A binder at this site faces a mixed chemical problem. An exposed strand offers backbone groups for hydrogen bonding, a neighboring helix presents aromatic rings, and charged side chains lie around both. The surface belongs to the UPF0102 protein SAMN02745206_00389 from Syntrophobacteraceae, and its prospective partner is a 94-residue minibinder.

The target sequence is: MIKFPSGALTMAPRPLESDEDFNLPGRRGRMADDRKKTGRESEAAAEDYLRRQGLRVLDRNVRCALGELDLVAQDGQQVVFVEVRSHRSRRWGRAQESVTFAKRKKIVQLALWYLKSRSLQGVSVRFDVVVVHWNEGRPDVSWIPNAFDADGAV

The starting binder is: MKKYKESLEALENYLEKMDEIAAKLPDVDKDDIFKALALTMDGEKGLGFMSELSYMPMIAENEDEDGNEILTVTIIDKKTGEVFTIEVPVEEVQ

Predicted starting complex, target first:
């Protein structure tokens, strides 16, 4: 049973990401557009990978006022919240483990609201990270099960 | 799924289906449904309808049984914890 803090939902929402037709014209939007496109391709690669590992994907790109969950999947009786990371280089330093403590706490808060939205309170949960390395347009996927717990600890 | 063009199409689909959605949720004010969906819409245009909603919308991308893309909009009453869910088809332009 994961214990979640209650009631921190008064922030202005960021429910959906801005997209390229409505991104800032041509200057600032180009950087955000490239990052967003890479993020979507990485999420698709992660989704395909996890399905091949036997997980059932329940939802993608879950968004609300608190932020977003990249993928939600089911592995047996566990609901698995997956954060997808992408890199264009195999240079090491922080690739496979770098979800900040603040981001981990946000993911846990989002997971609580997701479980409530699906009437899944009390189910066993797990937080995974999937790292996608893009090598000449080809995704190389690394899966880190149980990357952090509900307290955000690695 | 293609980014902002399909988000605009999703918004247009929501607007075309507001009466249908409101009919599925007869105990919820149509304006509150519209505001909740506007909060989940892409970009700052959705925020332009934002005010003091008592609901927390959550939107997810999924597929129906035929493989057609849908948006699952879940609206949580922040005061009571009541949950209701709207599935909105996303039509793709070929």
């Amino acid at each position: 049973m994961i214990k979640f803090p209650s009631g921190a939902l008064t922030m202005a929402p960021r429910p959906l990401e801005s997209d390229e037709d409505f991104n800032l014209p041509g200057r600032r939007g180009r950087m955000a557009d490239d990052r967003k496109k890479t993020g979507r391709e990485s999420e698709a690669a992660a989704e395909d990978y996890l399905r091949r590992q036997g997980l059932r994907v329940l939802d993608r790109n879950v968004r609300c006022a608190l932020g977003e969950l990249d993928l939600v999947a089911q592995d047996g009786q566990q609901v698995v919240f997956v954060e997808v990371r992408s890199h264009r280089s195999r240079r090491w330093g922080r690739a496979q483990e770098s979800v900040t403590f603040a981001k981990r706490k946000k993911i846990v808060q989002l997971a609580l609201w997701y479980l409530k939205s699906r009437s899944l309170q009390g189910v066993s949960v797990r937080f995974d990270v999937v790292v996608v390395h893009w090598n000449e347009g080809r995704p190389d996927v690394s899966w880190i099960p149980n990357a952090f717990d509900a307290d955000g600890a690695v | 799924m293609k980014k902002y063009k399909e988000s605009l199409e999703a918004l247009e689909n929501y607007l075309e289906k507001m009466d249908e959605i409101a009919a599925k949720l007869p105990d919820v004010d149509k304006d509150d449904i519209f505001k909740a969906l506007a909060l989940t819409m892409d970009g700052e245009k959705g925020l332009g309808f934002m005010s003091e909603l008592s609901y927390m919308p959550m939107i997810a991308e999924n597929e129906d049984e035929d493989g057609n893309e849908i948006l699952t909009v879940t609206i949580i009453d922040k005061k009571t914890g009541e949950v209701f869910t709207i599935e909105v088809p996303v039509e793709e332009v070929q």

All structures and binding effects described here come from computation rather than measurement. Each candidate is made from, and compared with, the best design so far, called the template. At first this is the starting binder.

Should I expect Lys5Gly to boost binding? No, expect essentially no change. Binder position 5 lies in a loop near the N terminus, where neither lysine nor glycine keeps a steady hold on the target. The binder settles somewhat differently, to no clear advantage, and the template stays.

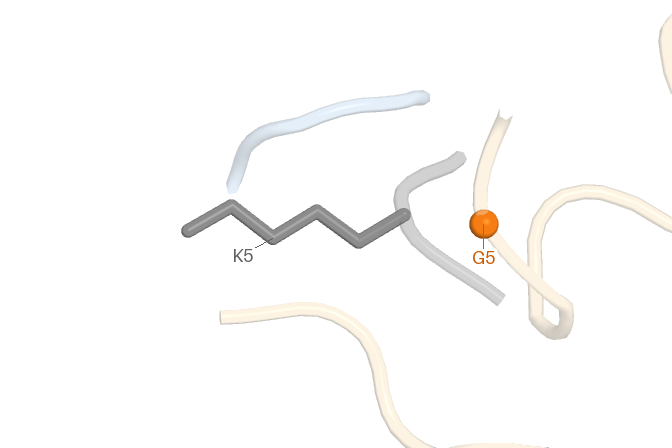
Lys5Gly is shown with the old side chain in gray and the new residue in orange; target residues, blue in the close-ups, are too distant to appear here. In every panel, a dashed line is a polar contact in that particular model; the text goes by what most predictions agree on, which may be fewer bonds.

If I introduce Met58Tyr, does predicted binding go down? Yes, it drops sharply. Met58, on the binder's first strand, nestles among the target's Val62, Cys64, Trp113 and Tyr114, whereas the tyrosine candidate cannot be placed reliably on the target. A flexible methionine probably fits this space in a way that a rigid ring with a polar tip cannot. Methionine stays.

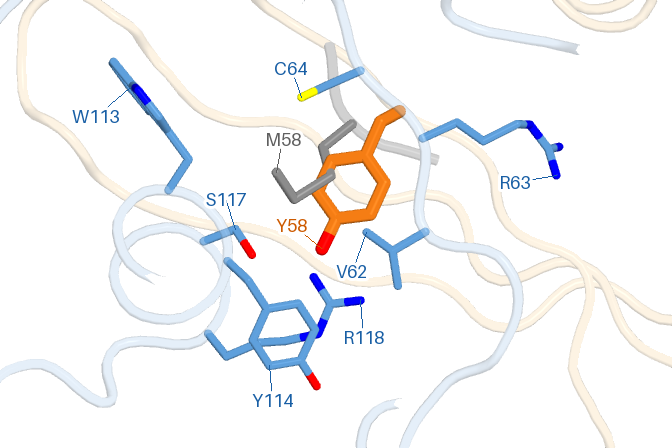
Met58Tyr is shown with target residues including Val62, Cys64, Trp113 and Tyr114.

Does the Thr72Asp candidate retain, exceed or fall short of the template's binding? It is predicted to fall short. Thr72, on the binder's second strand, only grazes the target's Arg118. Aspartate puts a negative charge near the target's Asp59, and the binder moves. Repulsion between the carboxylates is the likely cause, and the mutation is dropped.

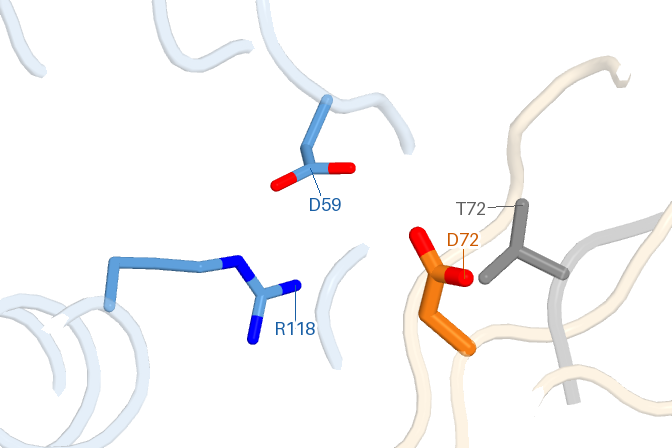
Thr72Asp is shown with the target's Asp59 and Arg118.

How does the Met56Leu candidate fare compared with the template? It is predicted to fare about equally. Met56, on the binder's first strand, rests against the target's Cys64, Leu66 and Trp113. In an altered pose, leucine keeps Cys64 and Trp113 but loses Leu66, which suggests that a shorter hydrophobic side chain covers enough of this patch. With no gain, the template keeps methionine.

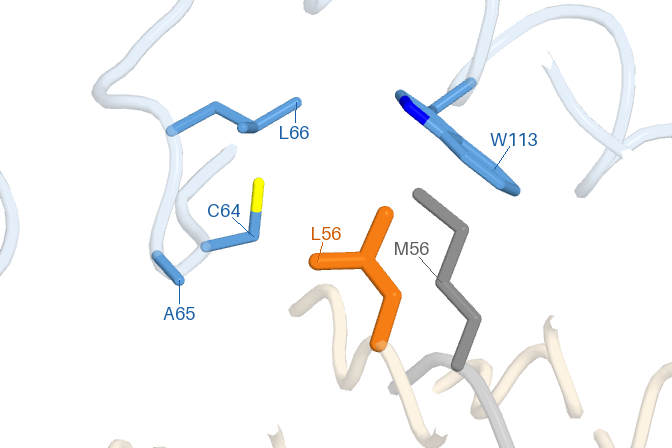
Met56Leu is shown with the target's Cys64, Ala65, Leu66 and Trp113.

Which tag fits the Glu61Val candidate: better, worse or tie? Worse, by a large predicted margin. Glu61, on the binder's first strand, pairs its backbone with that of the target's Arg60. It also lies against Arg60 and Asn61, hydrogen-bonds to Asn61 and forms a salt bridge with Arg63, all on the target. With valine, no dependable complex emerges, plausibly because a short nonpolar side chain cannot supply the same reach or polar contacts. Glutamate stays.

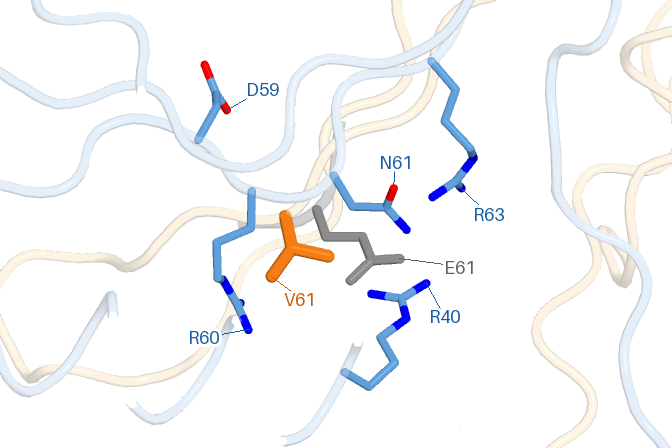
Glu61Val is shown with the target's Arg40, Asp59, Arg60, Asn61 and Arg63.

Should I expect Tyr4Gln to strengthen binding? No, expect about the same. Neither the ring nor the amide makes lasting contact with the target from this position in the binder's opening loop. The pose changes, but there seems to be little at stake, and the template is kept.

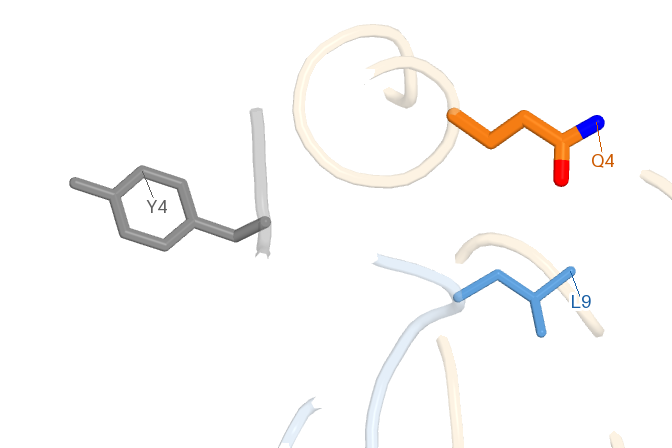
Tyr4Gln is shown with the target's Leu9.

If I introduce Ile76Lys, does modelled binding go down? Yes, it falls steeply. Ile76, on the binder's second strand, presses against Trp113, Lys116 and Ser117 of the target helix. The lysine candidate has no convincing bound arrangement. It probably suffers both from losing a branched hydrophobic surface and from bringing positive charge near the target's Lys116. Isoleucine stays.

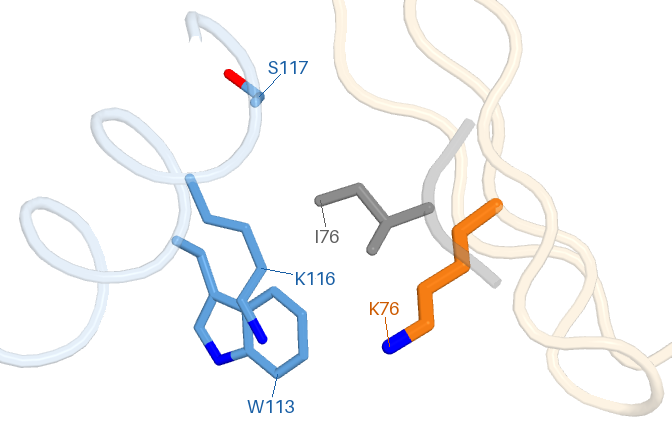
Ile76Lys is shown with the target's Trp113, Lys116 and Ser117.

Does the Leu47Met candidate retain, exceed or fall short of the template's binding? It is predicted to retain it. Leu47 sits in a binder loop without a regular partner on the target, while methionine reaches the target's Arg63 and Cys64 as the binder repositions. An added contact need not bring a net benefit, and this one is not carried forward.

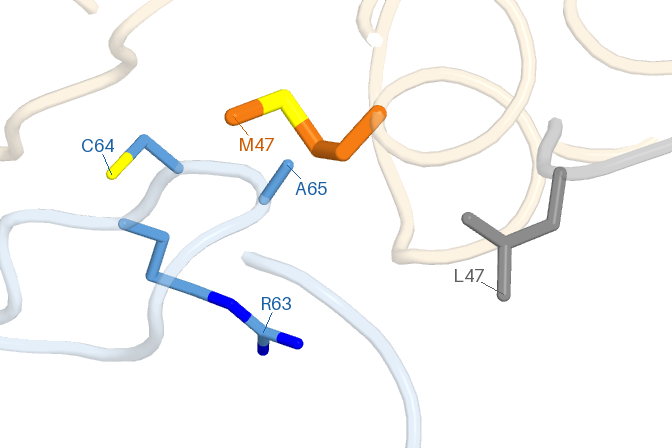
Leu47Met is shown with the target's Arg63, Cys64 and Ala65.

Briefly, how does the Glu6Ile candidate fare beside the template? It fares better in the prediction. Neither residue at this binder loop position steadily touches the target, but the pose shifts. Binder Met1 now leans on target Asn61, and binder Lys45 forms a salt bridge with target Glu43, although binder Lys2 also approaches the like-charged target Arg60. The benefit appears indirect and cannot be assigned to any one contact. This candidate becomes the template.

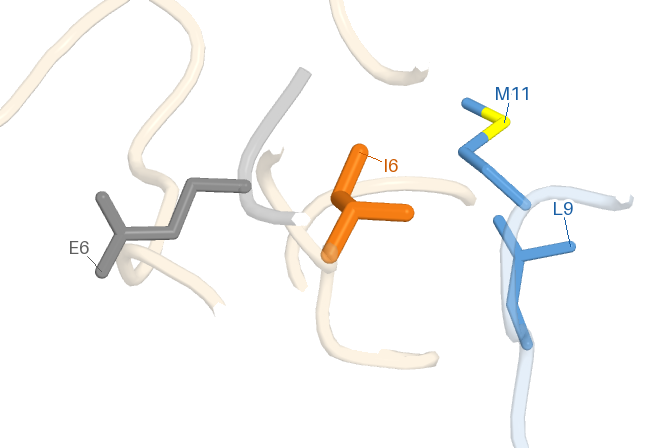
Glu6Ile is shown with the target's Leu9 and Met11.

Would you tag the Ala38Ser candidate as better, worse or a tie? A predicted tie. Ala38, in the binder's second helix, touches the target's Phe4. Serine gives up that contact, while binder Glu69 gains a salt bridge with target Arg60. These changes may offset each other, and the template keeps alanine.

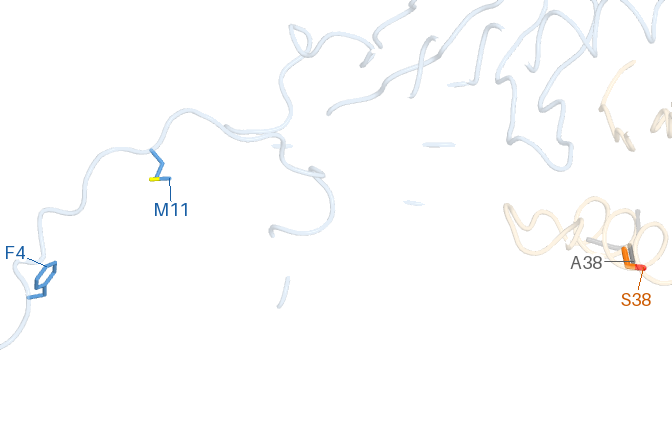
Ala38Ser is shown with the target's Phe4 and Met11.

Should I expect Met58Tyr to boost binding now that the template carries Glu6Ile? No, expect a large decline. Binder Met58 here contacts the target's Val62, Trp113 and Tyr114, and tyrosine again leaves the complex without a trustworthy pose. The same result in both backgrounds points to a local problem of fit, so methionine remains.

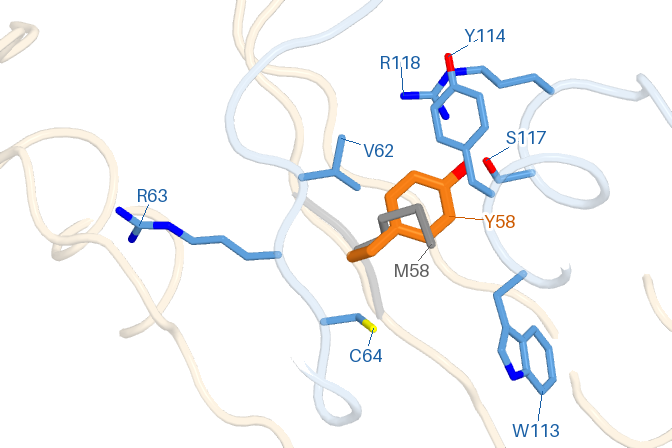
Met58Tyr, in the Glu6Ile background, is shown with target residues including Val62, Trp113 and Tyr114.

So if I introduce Met58Phe, does predicted binding go down? Yes, it drops, though less than with tyrosine. Phenylalanine keeps methionine's contacts with the target's Val62, Trp113 and Tyr114 and adds Cys64 and Ser117, but the binder shifts. The comparison suggests that the ring itself is an awkward shape here and that tyrosine's hydroxyl adds a further penalty. The template is unchanged.

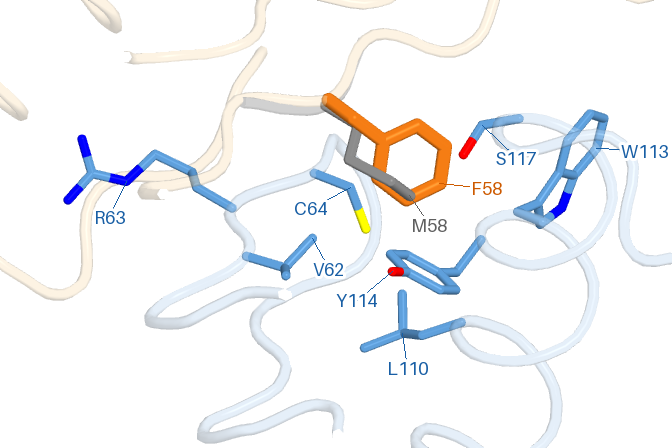
Met58Phe is shown with target residues including Val62, Cys64, Trp113, Tyr114 and Ser117.

Does the Asn62Ile candidate retain, exceed or fall short of the template's binding? It is computed to fall far short. Asn62, on the binder's first strand, sits against the target's Asp59 and hydrogen-bonds to it. With isoleucine, no reliable binding mode appears. Its side chain cannot donate a hydrogen bond and would probably crowd the carboxylate with nonpolar atoms. Asparagine stays.

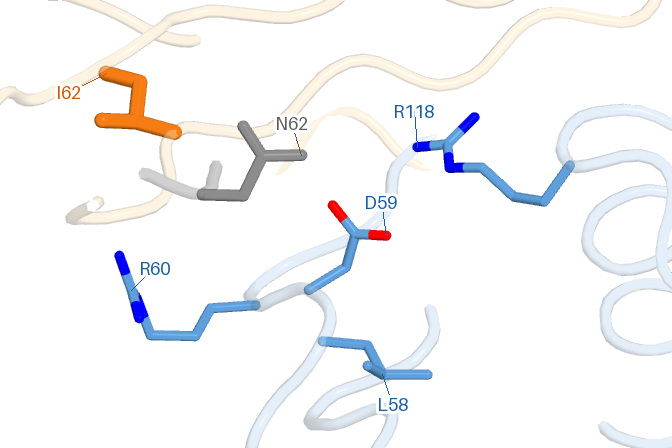
Asn62Ile is shown with the target's Leu58, Asp59, Arg60 and Arg118.

In short, how does the Lys45Glu candidate fare compared with the template? It is predicted to fare better. From a binder loop, Lys45 forms salt bridges with the target's Glu43, Glu68 and Asp70. Glutamate, in a shifted pose, instead rests on the target's Gly67 and pairs with its Lys106. Meanwhile, binder Gly46 loses a backbone hydrogen bond to target Glu68, and binder Phe49 leaves target Cys64 and Ala65. The new charge pairing may seat the loop more favorably, though the contacts alone do not explain why it outweighs the losses. Lys45Glu joins Glu6Ile in the template.

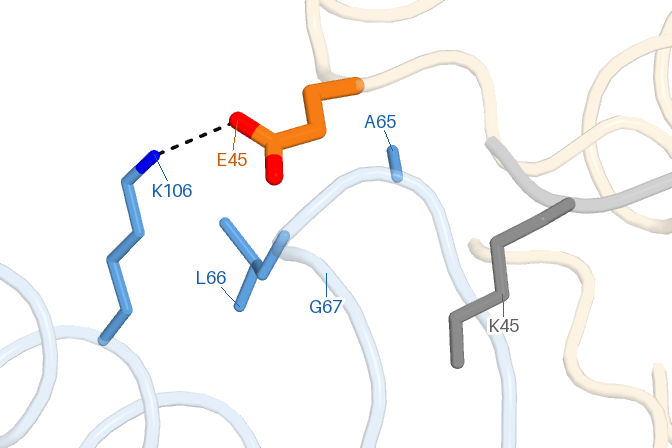
Lys45Glu is shown with the target's Ala65, Leu66, Gly67 and Lys106.

Is the Lys2His candidate best tagged better, worse or tie? Tie, according to the prediction. Binder loop position 2 has no persistent target contact in this template or in the candidate. As the pose adjusts, binder Thr40 hydrogen-bonds to target Arg63, and binder Glu44 gains a salt bridge with target Lys36 and a backbone hydrogen bond to Arg63. These bring no evident net gain, so lysine stays.

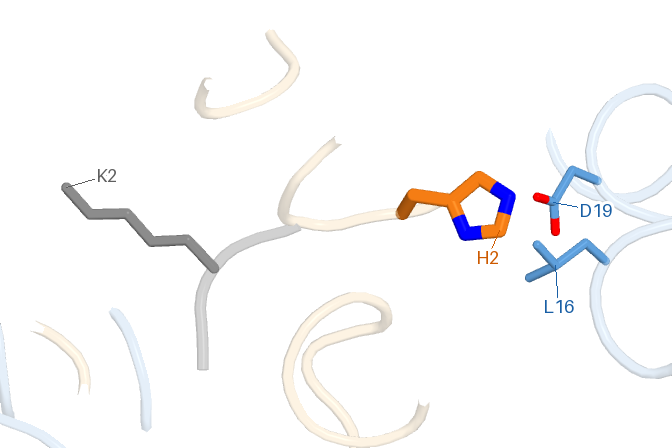
Lys2His is shown with the target's Leu16 and Asp19.

Should I expect Ala38Gly to improve binding? No, expect a decline. In this template, binder Ala38 touches the target's Thr10. Glycine loses that contact, the binder moves, and the salt bridge from binder Glu63 to target Arg60 disappears. Since serine also lost target contact here without penalty in an earlier template, glycine's tendency to loosen a helix may be the more important factor. Alanine is kept.

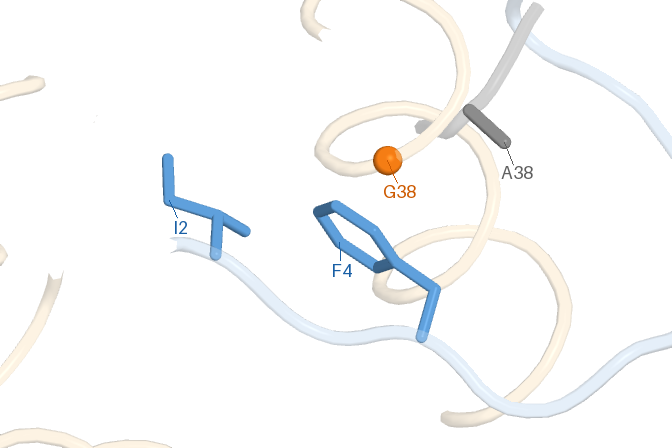
Ala38Gly is shown with the target's Ile2 and Phe4.

If I introduce Leu8Glu, does predicted binding go down? No, it goes up. Position 8 lies in the binder's first helix, and neither leucine nor glutamate engages the target consistently, so the contacts leave this gain unexplained. An effect on the binder's own helix or overall charge is possible. The mutation is carried forward.

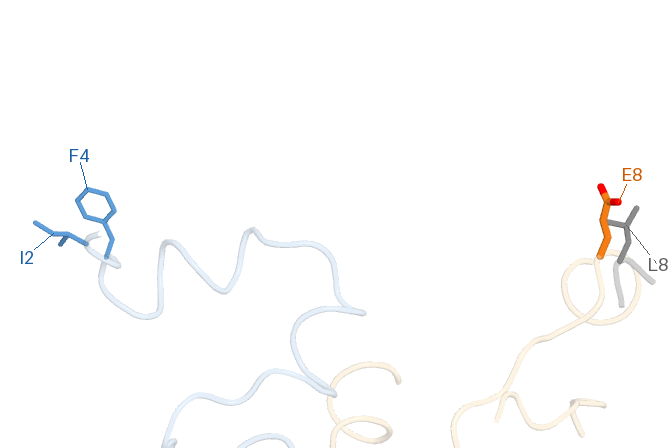
Leu8Glu is shown with the target's Ile2 and Phe4.

The best design overall is Glu6Ile/Leu8Glu/Lys45Glu, which ranks far above the starting binder in the predictions and has a confidently modelled interface.

Its sequence is: MKKYKISEEALENYLEKMDEIAAKLPDVDKDDIFKALALTMDGEEGLGFMSELSYMPMIAENEDEDGNEILTVTIIDKKTGEVFTIEVPVEEVQ

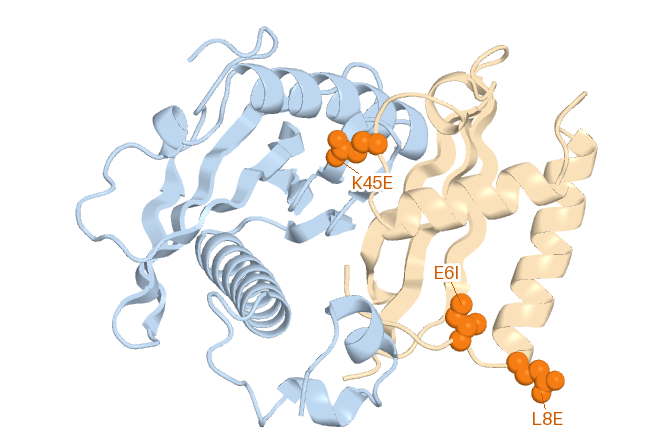
The whole final complex is shown with the target in pale blue, the binder in pale orange, and the side chains of Glu6Ile/Leu8Glu/Lys45Glu as orange spheres.

The predictions favor a binder that pairs its first strand with the target's exposed strand, through backbone hydrogen bonds from binder Ile59 to target Arg63 and from binder Glu61 to target Arg60. Beside that pairing, they favor nonaromatic hydrophobic side chains around the target's Trp113: methionine at binder position 58, methionine or leucine at 56, and isoleucine at 76.

Around this core, the favored side chains are polar and matched to their neighbors. Binder Glu61 lies along target Arg60 and Asn61, while binder Asn62, Glu63, Thr74 and Glu45 pair with target Asp59, Arg60, Arg118 and Lys106, respectively. Isoleucine at binder position 6 and glutamate at 8 are also preferred, although neither holds the target directly.

The changes to avoid, by these predictions, are an aromatic ring at binder position 58, lysine at 76, a branched hydrophobic residue in place of Glu61 or Asn62, aspartate at 72 beside the target's Asp59, and glycine at helical position 38. Suitable shape and charge at each position appear to matter more than simply adding contacts.